Design review of a minibinder against a putative Pseudovibrio tRNA methyltransferase

An exposed leucine on a strand, flanked by polar side chains and an arginine, marks this site on the putative tRNA (adenine(37)-N6)-methyltransferase from Pseudovibrio. An 89-residue minibinder lays its second and third helices across it. All structures and binding outcomes here come from computation, not measurement.

Target sequence: MQSLADLRSIGTVTAANGRFQLNIHPEYTPALLHLSDFSHALILWWADQAVTEQDRSTLQFPAPYAKANHEIGTFASRSPARPNPIGLSLVSLLNVDEQSGLITLPYINAEPGTPLLDIKPYFPASDKVEQSNGPDWCKHWPQSYEASADFNWTAEFT

Starting binder: PTREELIAKYEQFLADLAARDPHEEKNRKAANAEFIDIFFDAIESKSAEDQKRDLREVFKVVFEVDRLANDKPEEGFKLRADFLRKVIQ

Modelled complex:
Amino acid sequence: MQSLADLRSIGTVTAANGRFQLNIHPEYTPALLHLSDFSHALILWWADQAVTEQDRSTLQFPAPYAKANHEIGTFASRSPARPNPIGLSLVSLLNVDEQSGLITLPYINAEPGTPLLDIKPYFPASDKVEQSNGPDWCKHWPQSYEASADFNWTAEFT
Amino acid sequence: PTREELIAKYEQFLADLAARDPHEEKNRKAANAEFIDIFFDAIESKSAEDQKRDLREVFKVVFEVDRLANDKPEEGFKLRADFLRKVIQ
Repeated sequence: MQSLADLRSIGTVTAANGRFQLNIHPEYTPALLHLSDFSHALILWWADQAVTEQDRSTLQFPAPYAKANHEIGTFASRSPARPNPIGLSLVSLLNVDEQSGLITLPYINAEPGTPLLDIKPYFPASDKVEQSNGPDWCKHWPQSYEASADFNWTAEFT
Repeated sequence: PTREELIAKYEQFLADLAARDPHEEKNRKAANAEFIDIFFDAIESKSAEDQKRDLREVFKVVFEVDRLANDKPEEGFKLRADFLRKVIQ
């Protein structure tokens, strides 16, 4: 099969009263069963502010990171301008209300109103790499999710 | 909320914890939902710096109470209550 099926929005990002939440559409709340047993999850979302034909035709960036002074292909970056503008976020789960479909987070880097595509639980066996290498321009970045909270990300992007 | 409203909400939370069997999963889930709701009420008026610190700490509490759920769930109730008292001051 060469044709891709349509994506379904399963909910939206909201922010209210200083808390970030994922608001899961009622028809999908049965899929949350036992998600509350996990401390972390991977959230896939649709970067709906990067969906112009030009954005989706982007295959390279001239110098998207402060310490990279060369072209970088879109798949070697996390920019939302890409053929399929899918965002990926690792999040801590503060509360999962499986009945109401509200998932409370300390933070997610998607704007309020952003459509959600999928949720996968964090599995150390699949998602944790004890030793990895990467290009020099990001070797100084935090080496864990927890350490990222205090890092100055503004200086890292052009 | 006002500080008086926050304290009343916290006192009701303590009463709920005392009335509920912590070995019942539904009671642990209800306690967590109440805990998180009061937590965000408590930090609402704090500085951005204090909110960031408290957010990091509340996750550690959620993580630890999940770890305690099978063996020592009554300690999980206590840990929630103790943490909120500290945050509300």

The leucine is the target's Leu94. Every change is made to the binder, and each variant is compared with its parent, the best design up to that point.

The first variant has lysine in place of Asp66, on helix 3, and in a word the prediction is better. The aspartate has no steady partner, whereas the lysine lies against the target's Phe38, and binder Val62 now meets target Leu94. The longer side chain probably supplies reach that aspartate lacks. This variant becomes the parent.

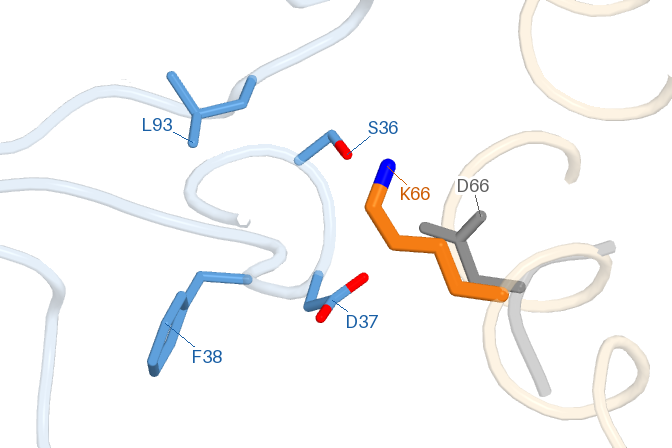
Lysine (orange) in place of Asp66 (gray), with target Ser36, Asp37, Phe38 and Leu93 in blue. Dashes in these pictures mark polar contacts in a single prediction; the text counts only contacts that most of the models share.

With glutamine in place of Phe40, on helix 2, predicted affinity holds steady. The ring covers the target's Gly18, Arg19, Leu94 and Thr104, while glutamine keeps only Arg19. The contacts do not explain why that loss costs so little. The parent stays.

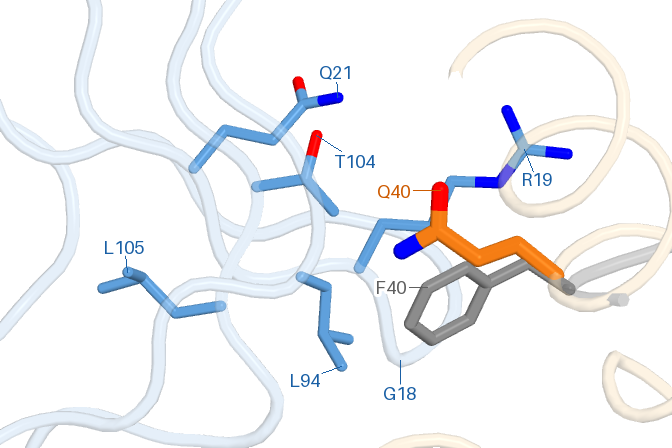
Glutamine in place of Phe40, near target Gly18, Arg19, Leu94 and Thr104.

Lysine in place of Phe40 with isoleucine in place of Val62 computes as strongly negative for binding. Both original residues touch target Leu94, and the variant cannot be placed reliably. Lysine may be repelled by target Arg19, or isoleucine may crowd the leucine.

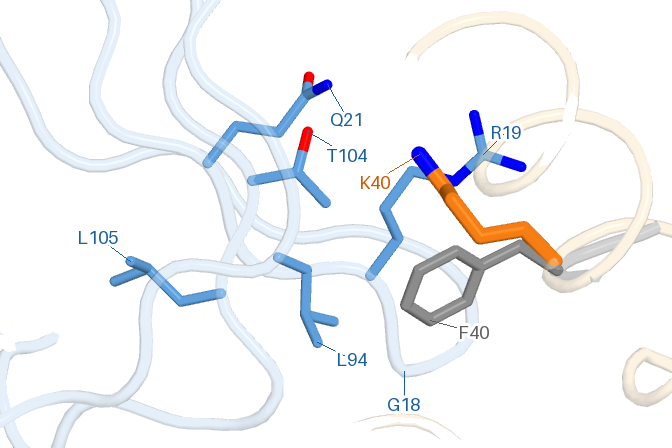
Lysine in place of Phe40, overlaid on the parent's pose beside target Arg19 and Leu94.

For alanine in place of Phe40 and tryptophan in place of Phe63, the prediction is, in short, far worse. No dependable binding arrangement emerges. Alanine would leave much of the patch around target Arg19 uncovered, and tryptophan may be too large where Phe63 meets target Ser39.

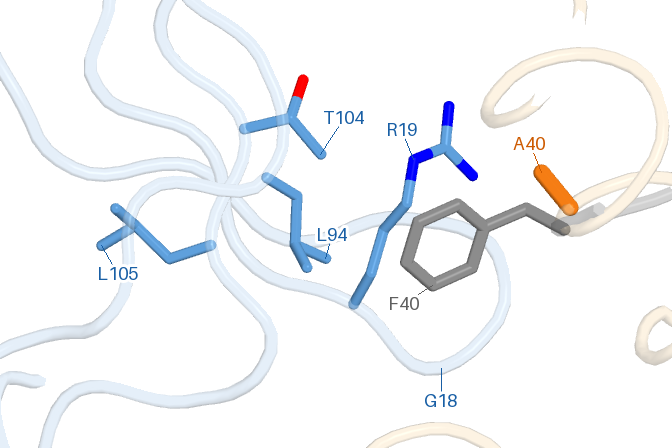
Alanine in place of Phe40, with target Arg19, Leu94 and Thr104.

With isoleucine in place of Asn32, leucine in place of Ile36, arginine in place of Asp37 and valine in place of Lys52, predicted affinity falls sharply. The binder's position becomes uncertain. In the parent, Asn32 hydrogen bonds to the target's Leu94 backbone and Asn95, Ile36 packs alongside, and binder Asp37 pairs with target Arg19. An isoleucine side chain cannot make those hydrogen bonds, and arginine would face a like charge, so several causes are plausible.

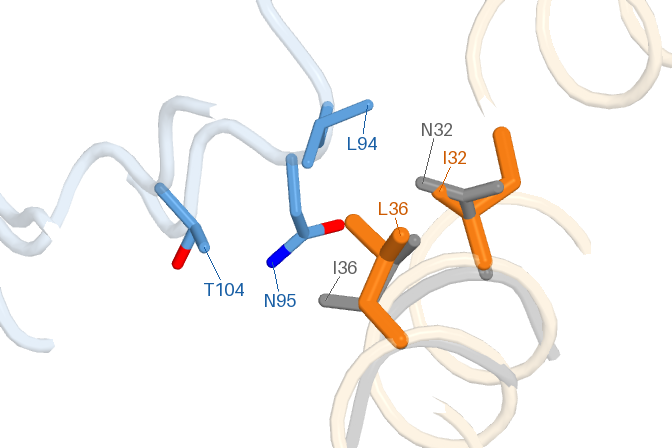
Leucine in place of Ile36 and isoleucine in place of Asn32, overlaid on the parent's pose by target Leu94, Asn95 and Thr104.

Computed against the parent, methionine in place of Ile36 with tyrosine in place of Glu44 is negative for binding. Ile36 touches the target's Leu94, Asn95 and Thr104, but methionine reaches only Leu94. Tyrosine settles against target Asn17, which glutamate only grazes, yet that apparently fails to make up for the branched isoleucine's fit.

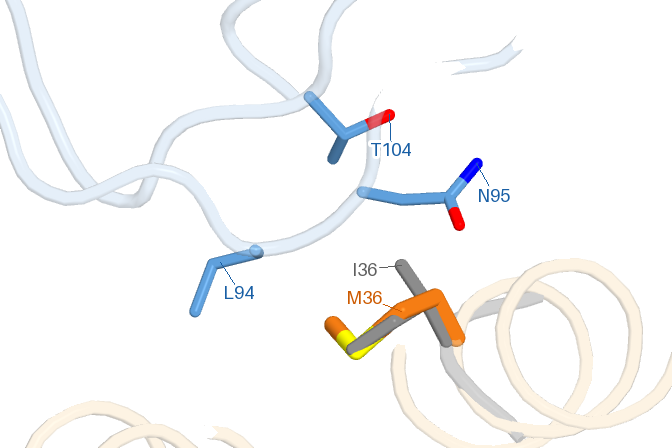
Methionine in place of Ile36, with target Leu94, Asn95 and Thr104.

Valine in place of Lys29, isoleucine in place of Asn32, glycine in place of Asp37 and methionine in place of Phe59 add up to a far worse prediction. The model finds no trustworthy fit. The changes remove salt bridges to target Glu98 and Arg19, the Asn32 hydrogen bonds and a ring contacting Leu94, while glycine may also loosen helix 2.

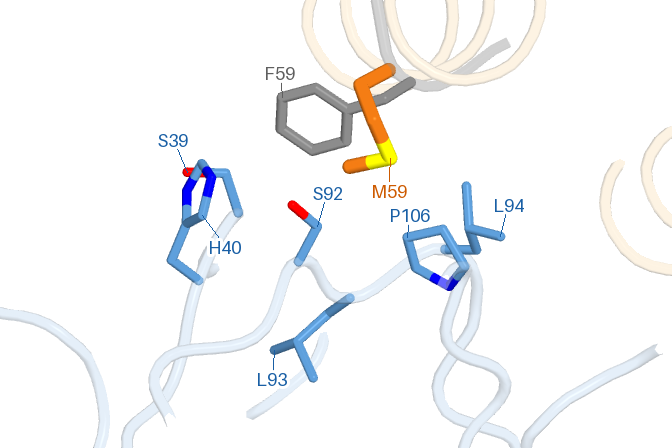
Methionine in place of Phe59, among target Ser39, His40, Ser92 and Leu94.

With histidine in place of Asn32 and tryptophan in place of Lys52, expected affinity drops steeply, and the complex is poorly defined. Lys52 has no lasting target contact, so suspicion falls on the histidine, whose ring may not reproduce the amide's bonds to target Leu94 and Asn95. The tryptophan cannot be ruled out.

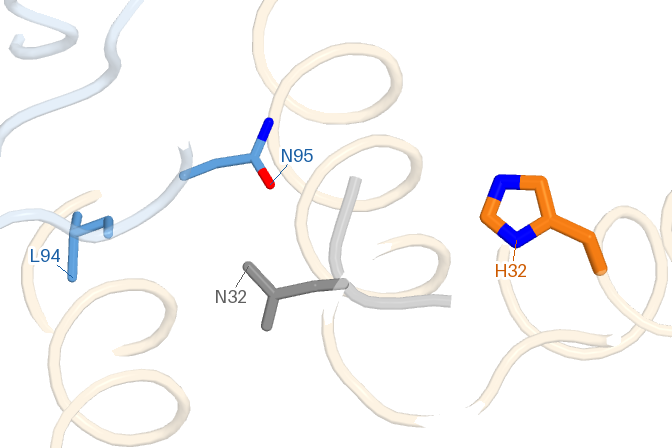
Histidine in place of Asn32, overlaid on the parent's pose next to target Leu94 and Asn95.

Threonine in place of Glu44, isoleucine in place of Leu55, aspartate in place of Phe59 and tyrosine in place of Phe63 compute as positive for binding. Asp59 gives up the ring's contacts with target Ser39 and His40, but hydrogen bonds to Ser92 and still touches Leu94. Ile55 stays on target Pro106, Tyr63 only brushes target Ser39, and Thr44 has no steady partner.

Binder Lys66 also gains hydrogen bonds to the target backbone at Phe38 and Leu93. A smaller, polar residue at 59 may let helix 3 sit better on this polar surface, though no single change can take the credit. All four carry forward.

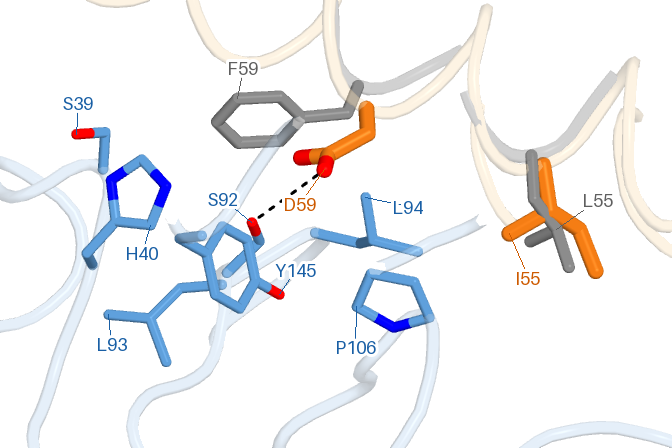
Aspartate in place of Phe59 and isoleucine in place of Leu55, with target Ser92, Leu94 and Pro106.

For asparagine in place of Lys29 and tryptophan in place of Val62, the predicted verdict is much worse, with no reliable docking. Asparagine cannot replace the salt bridge to target Glu98, and tryptophan probably overfills the space where valine meets target Leu94.

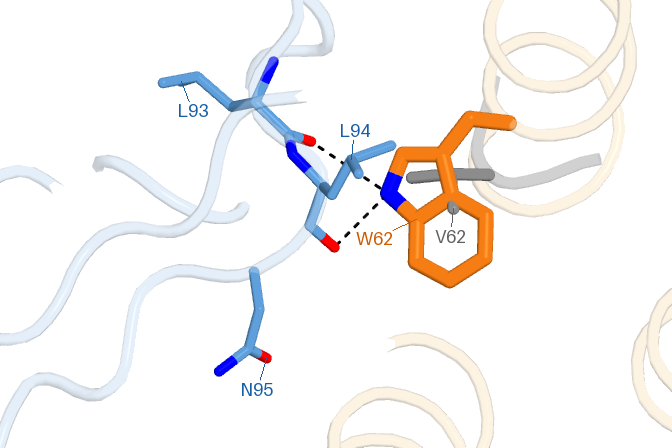
Tryptophan in place of Val62, beside target Leu93, Leu94 and Asn95.

With asparagine in place of Ile55 and serine in place of Asp59, modelled affinity falls. Asparagine still rests on target Pro106, though an amide is probably a poorer match for that nonpolar ring. Serine loses the hydrogen bond to target Ser92 and only skims the surface, and binder Ile36 slips off target Asn95.

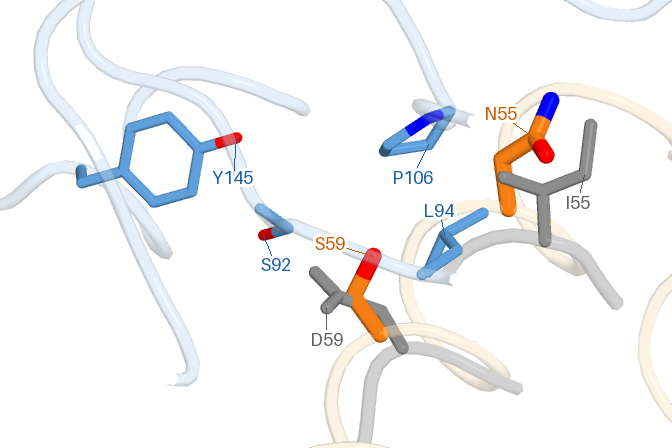
Serine in place of Asp59 and asparagine in place of Ile55, with target Ser92, Leu94 and Pro106.

Leucine in place of Glu25, aspartate in place of Phe40, methionine in place of Arg56 and glutamate in place of Asp59 compute as heavily negative for binding. Asp40 forms a salt bridge with target Arg19, but the ring's packing is gone, and binder Asp37 and Asp41 both lose their bridges to that arginine. The three acids may be competing for one partner. Met56 also forfeits the bridge to target Asp150, while Glu59 hydrogen bonds to target Tyr145 instead of Ser92.

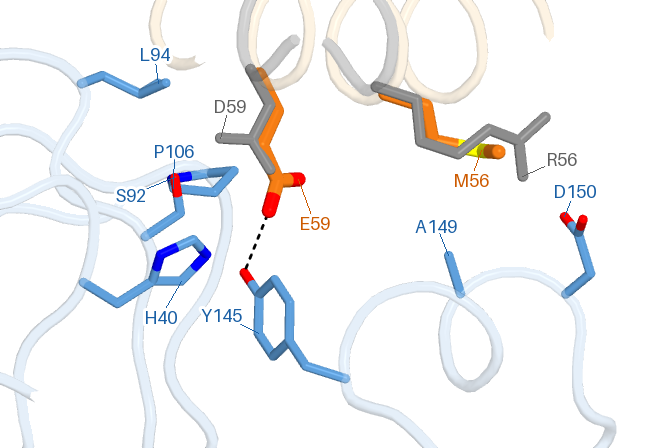
Glutamate in place of Asp59 and methionine in place of Arg56, with target Ser92, Tyr145, Ala149 and Asp150.

If one word sums up the prediction for leucine in place of Glu25, arginine in place of Lys29, leucine in place of Lys52 and threonine in place of Ile55, it is worse. The contacts offer little explanation. A like-charge approach to target Asp37 disappears, Arg29 keeps the bridge to target Glu98 and adds a hydrogen bond to Ser36, and neither leucine engages the target. Threonine still meets target Pro106, so its smaller nonpolar surface is only a possible cause.

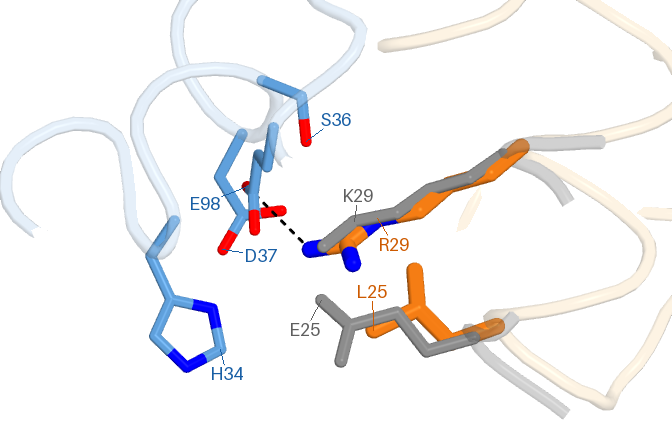
Arginine in place of Lys29 and leucine in place of Glu25, with target Ser36, Asp37 and Glu98.

With tryptophan in place of both Ala33 and Ile36, predicted affinity plunges, and the binder finds no settled position. Both original residues lie close against target Asn95, Ala33 through a backbone hydrogen bond, so there is probably no room for two large rings.

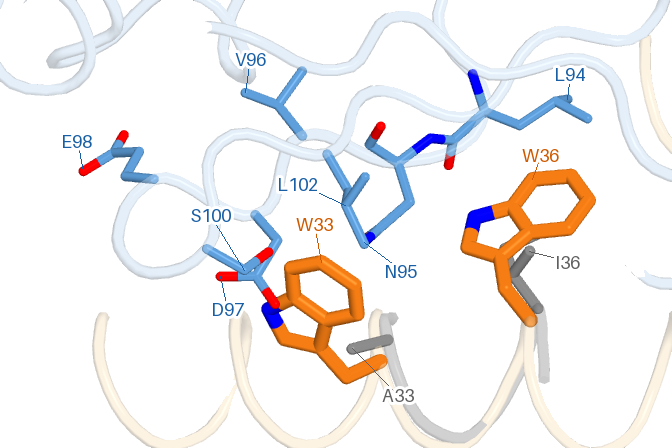
Tryptophans in place of Ala33 and Ile36, overlaid on the parent's pose along target Leu94, Asn95 and Val96.

Computed against the parent, arginine in place of Lys29 with glutamate in place of Asp37 is flat for binding. Glutamate keeps the bridge to target Arg19, though binder Asp41 loses its own, and Arg29 makes only glancing contact with target Glu98. Preserving the charges may matter more than the exact pairings. The parent is retained.

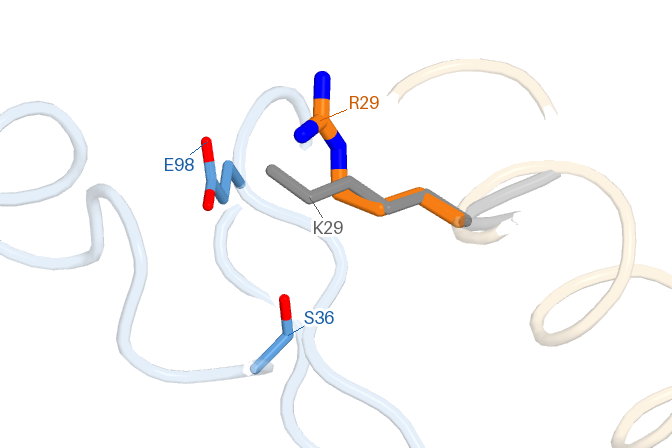
Arginine in place of Lys29, near target Ser36 and Glu98.

For histidine in place of Arg56 and threonine in place of Tyr63, the prediction in a word is better. Histidine stays against target Ala149 but gives up the salt bridge to Asp150. Threonine sits against target Ser39, which tyrosine hardly reaches, and binder Asp59 adds a hydrogen bond to target Tyr145. The two smaller side chains may together let helix 3 seat more closely. Both are kept.

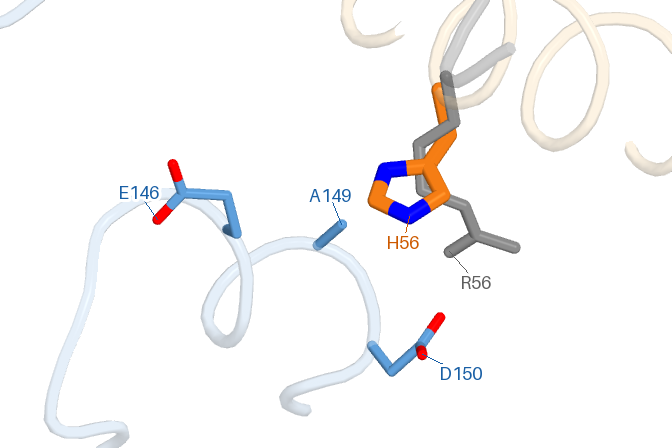
Histidine in place of Arg56, with target Glu146, Ala149 and Asp150.

That variant is the best of the series, with a confidently modelled interface and predicted binding far better than that of the start. It carries Thr44, Ile55, His56, Asp59, Thr63 and Lys66.

Final binder: PTREELIAKYEQFLADLAARDPHEEKNRKAANAEFIDIFFDAITSKSAEDQKRDIHEVDKVVTEVKRLANDKPEEGFKLRADFLRKVIQ

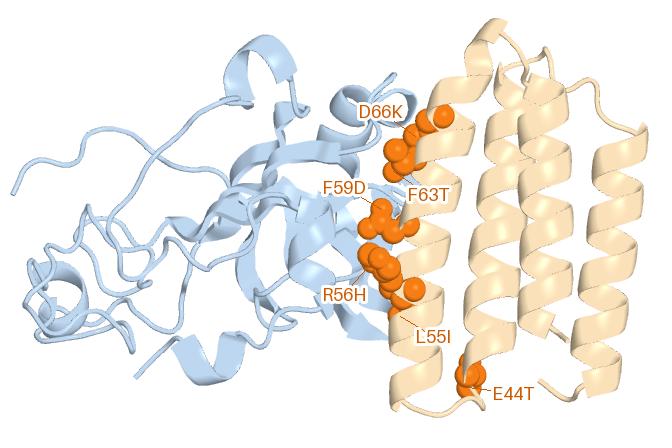
The final complex, with the target pale blue, the binder pale orange and side chains that differ from the start as orange spheres.

The predictions favor a binder that surrounds target Leu94 with moderately sized nonpolar side chains at 36, 58 and 62, and bonds to its backbone through Asn32. On helix 2, position 40 takes phenylalanine or glutamine, with a positive charge at 29 facing target Glu98 and an acid at 37 facing target Arg19. On helix 3, the preferred set is isoleucine at 55 for target Pro106, aspartate at 59 for target Ser92 and Tyr145, histidine at 56, threonine at 63, and lysine at 66 reaching the loop around target Phe38. Only the lysine's benefit is shown in isolation. The things to avoid, all inferred from combined changes, are tryptophan at 33, 36, 62 or 63, alanine or a charge at 40, and the loss of Asn32.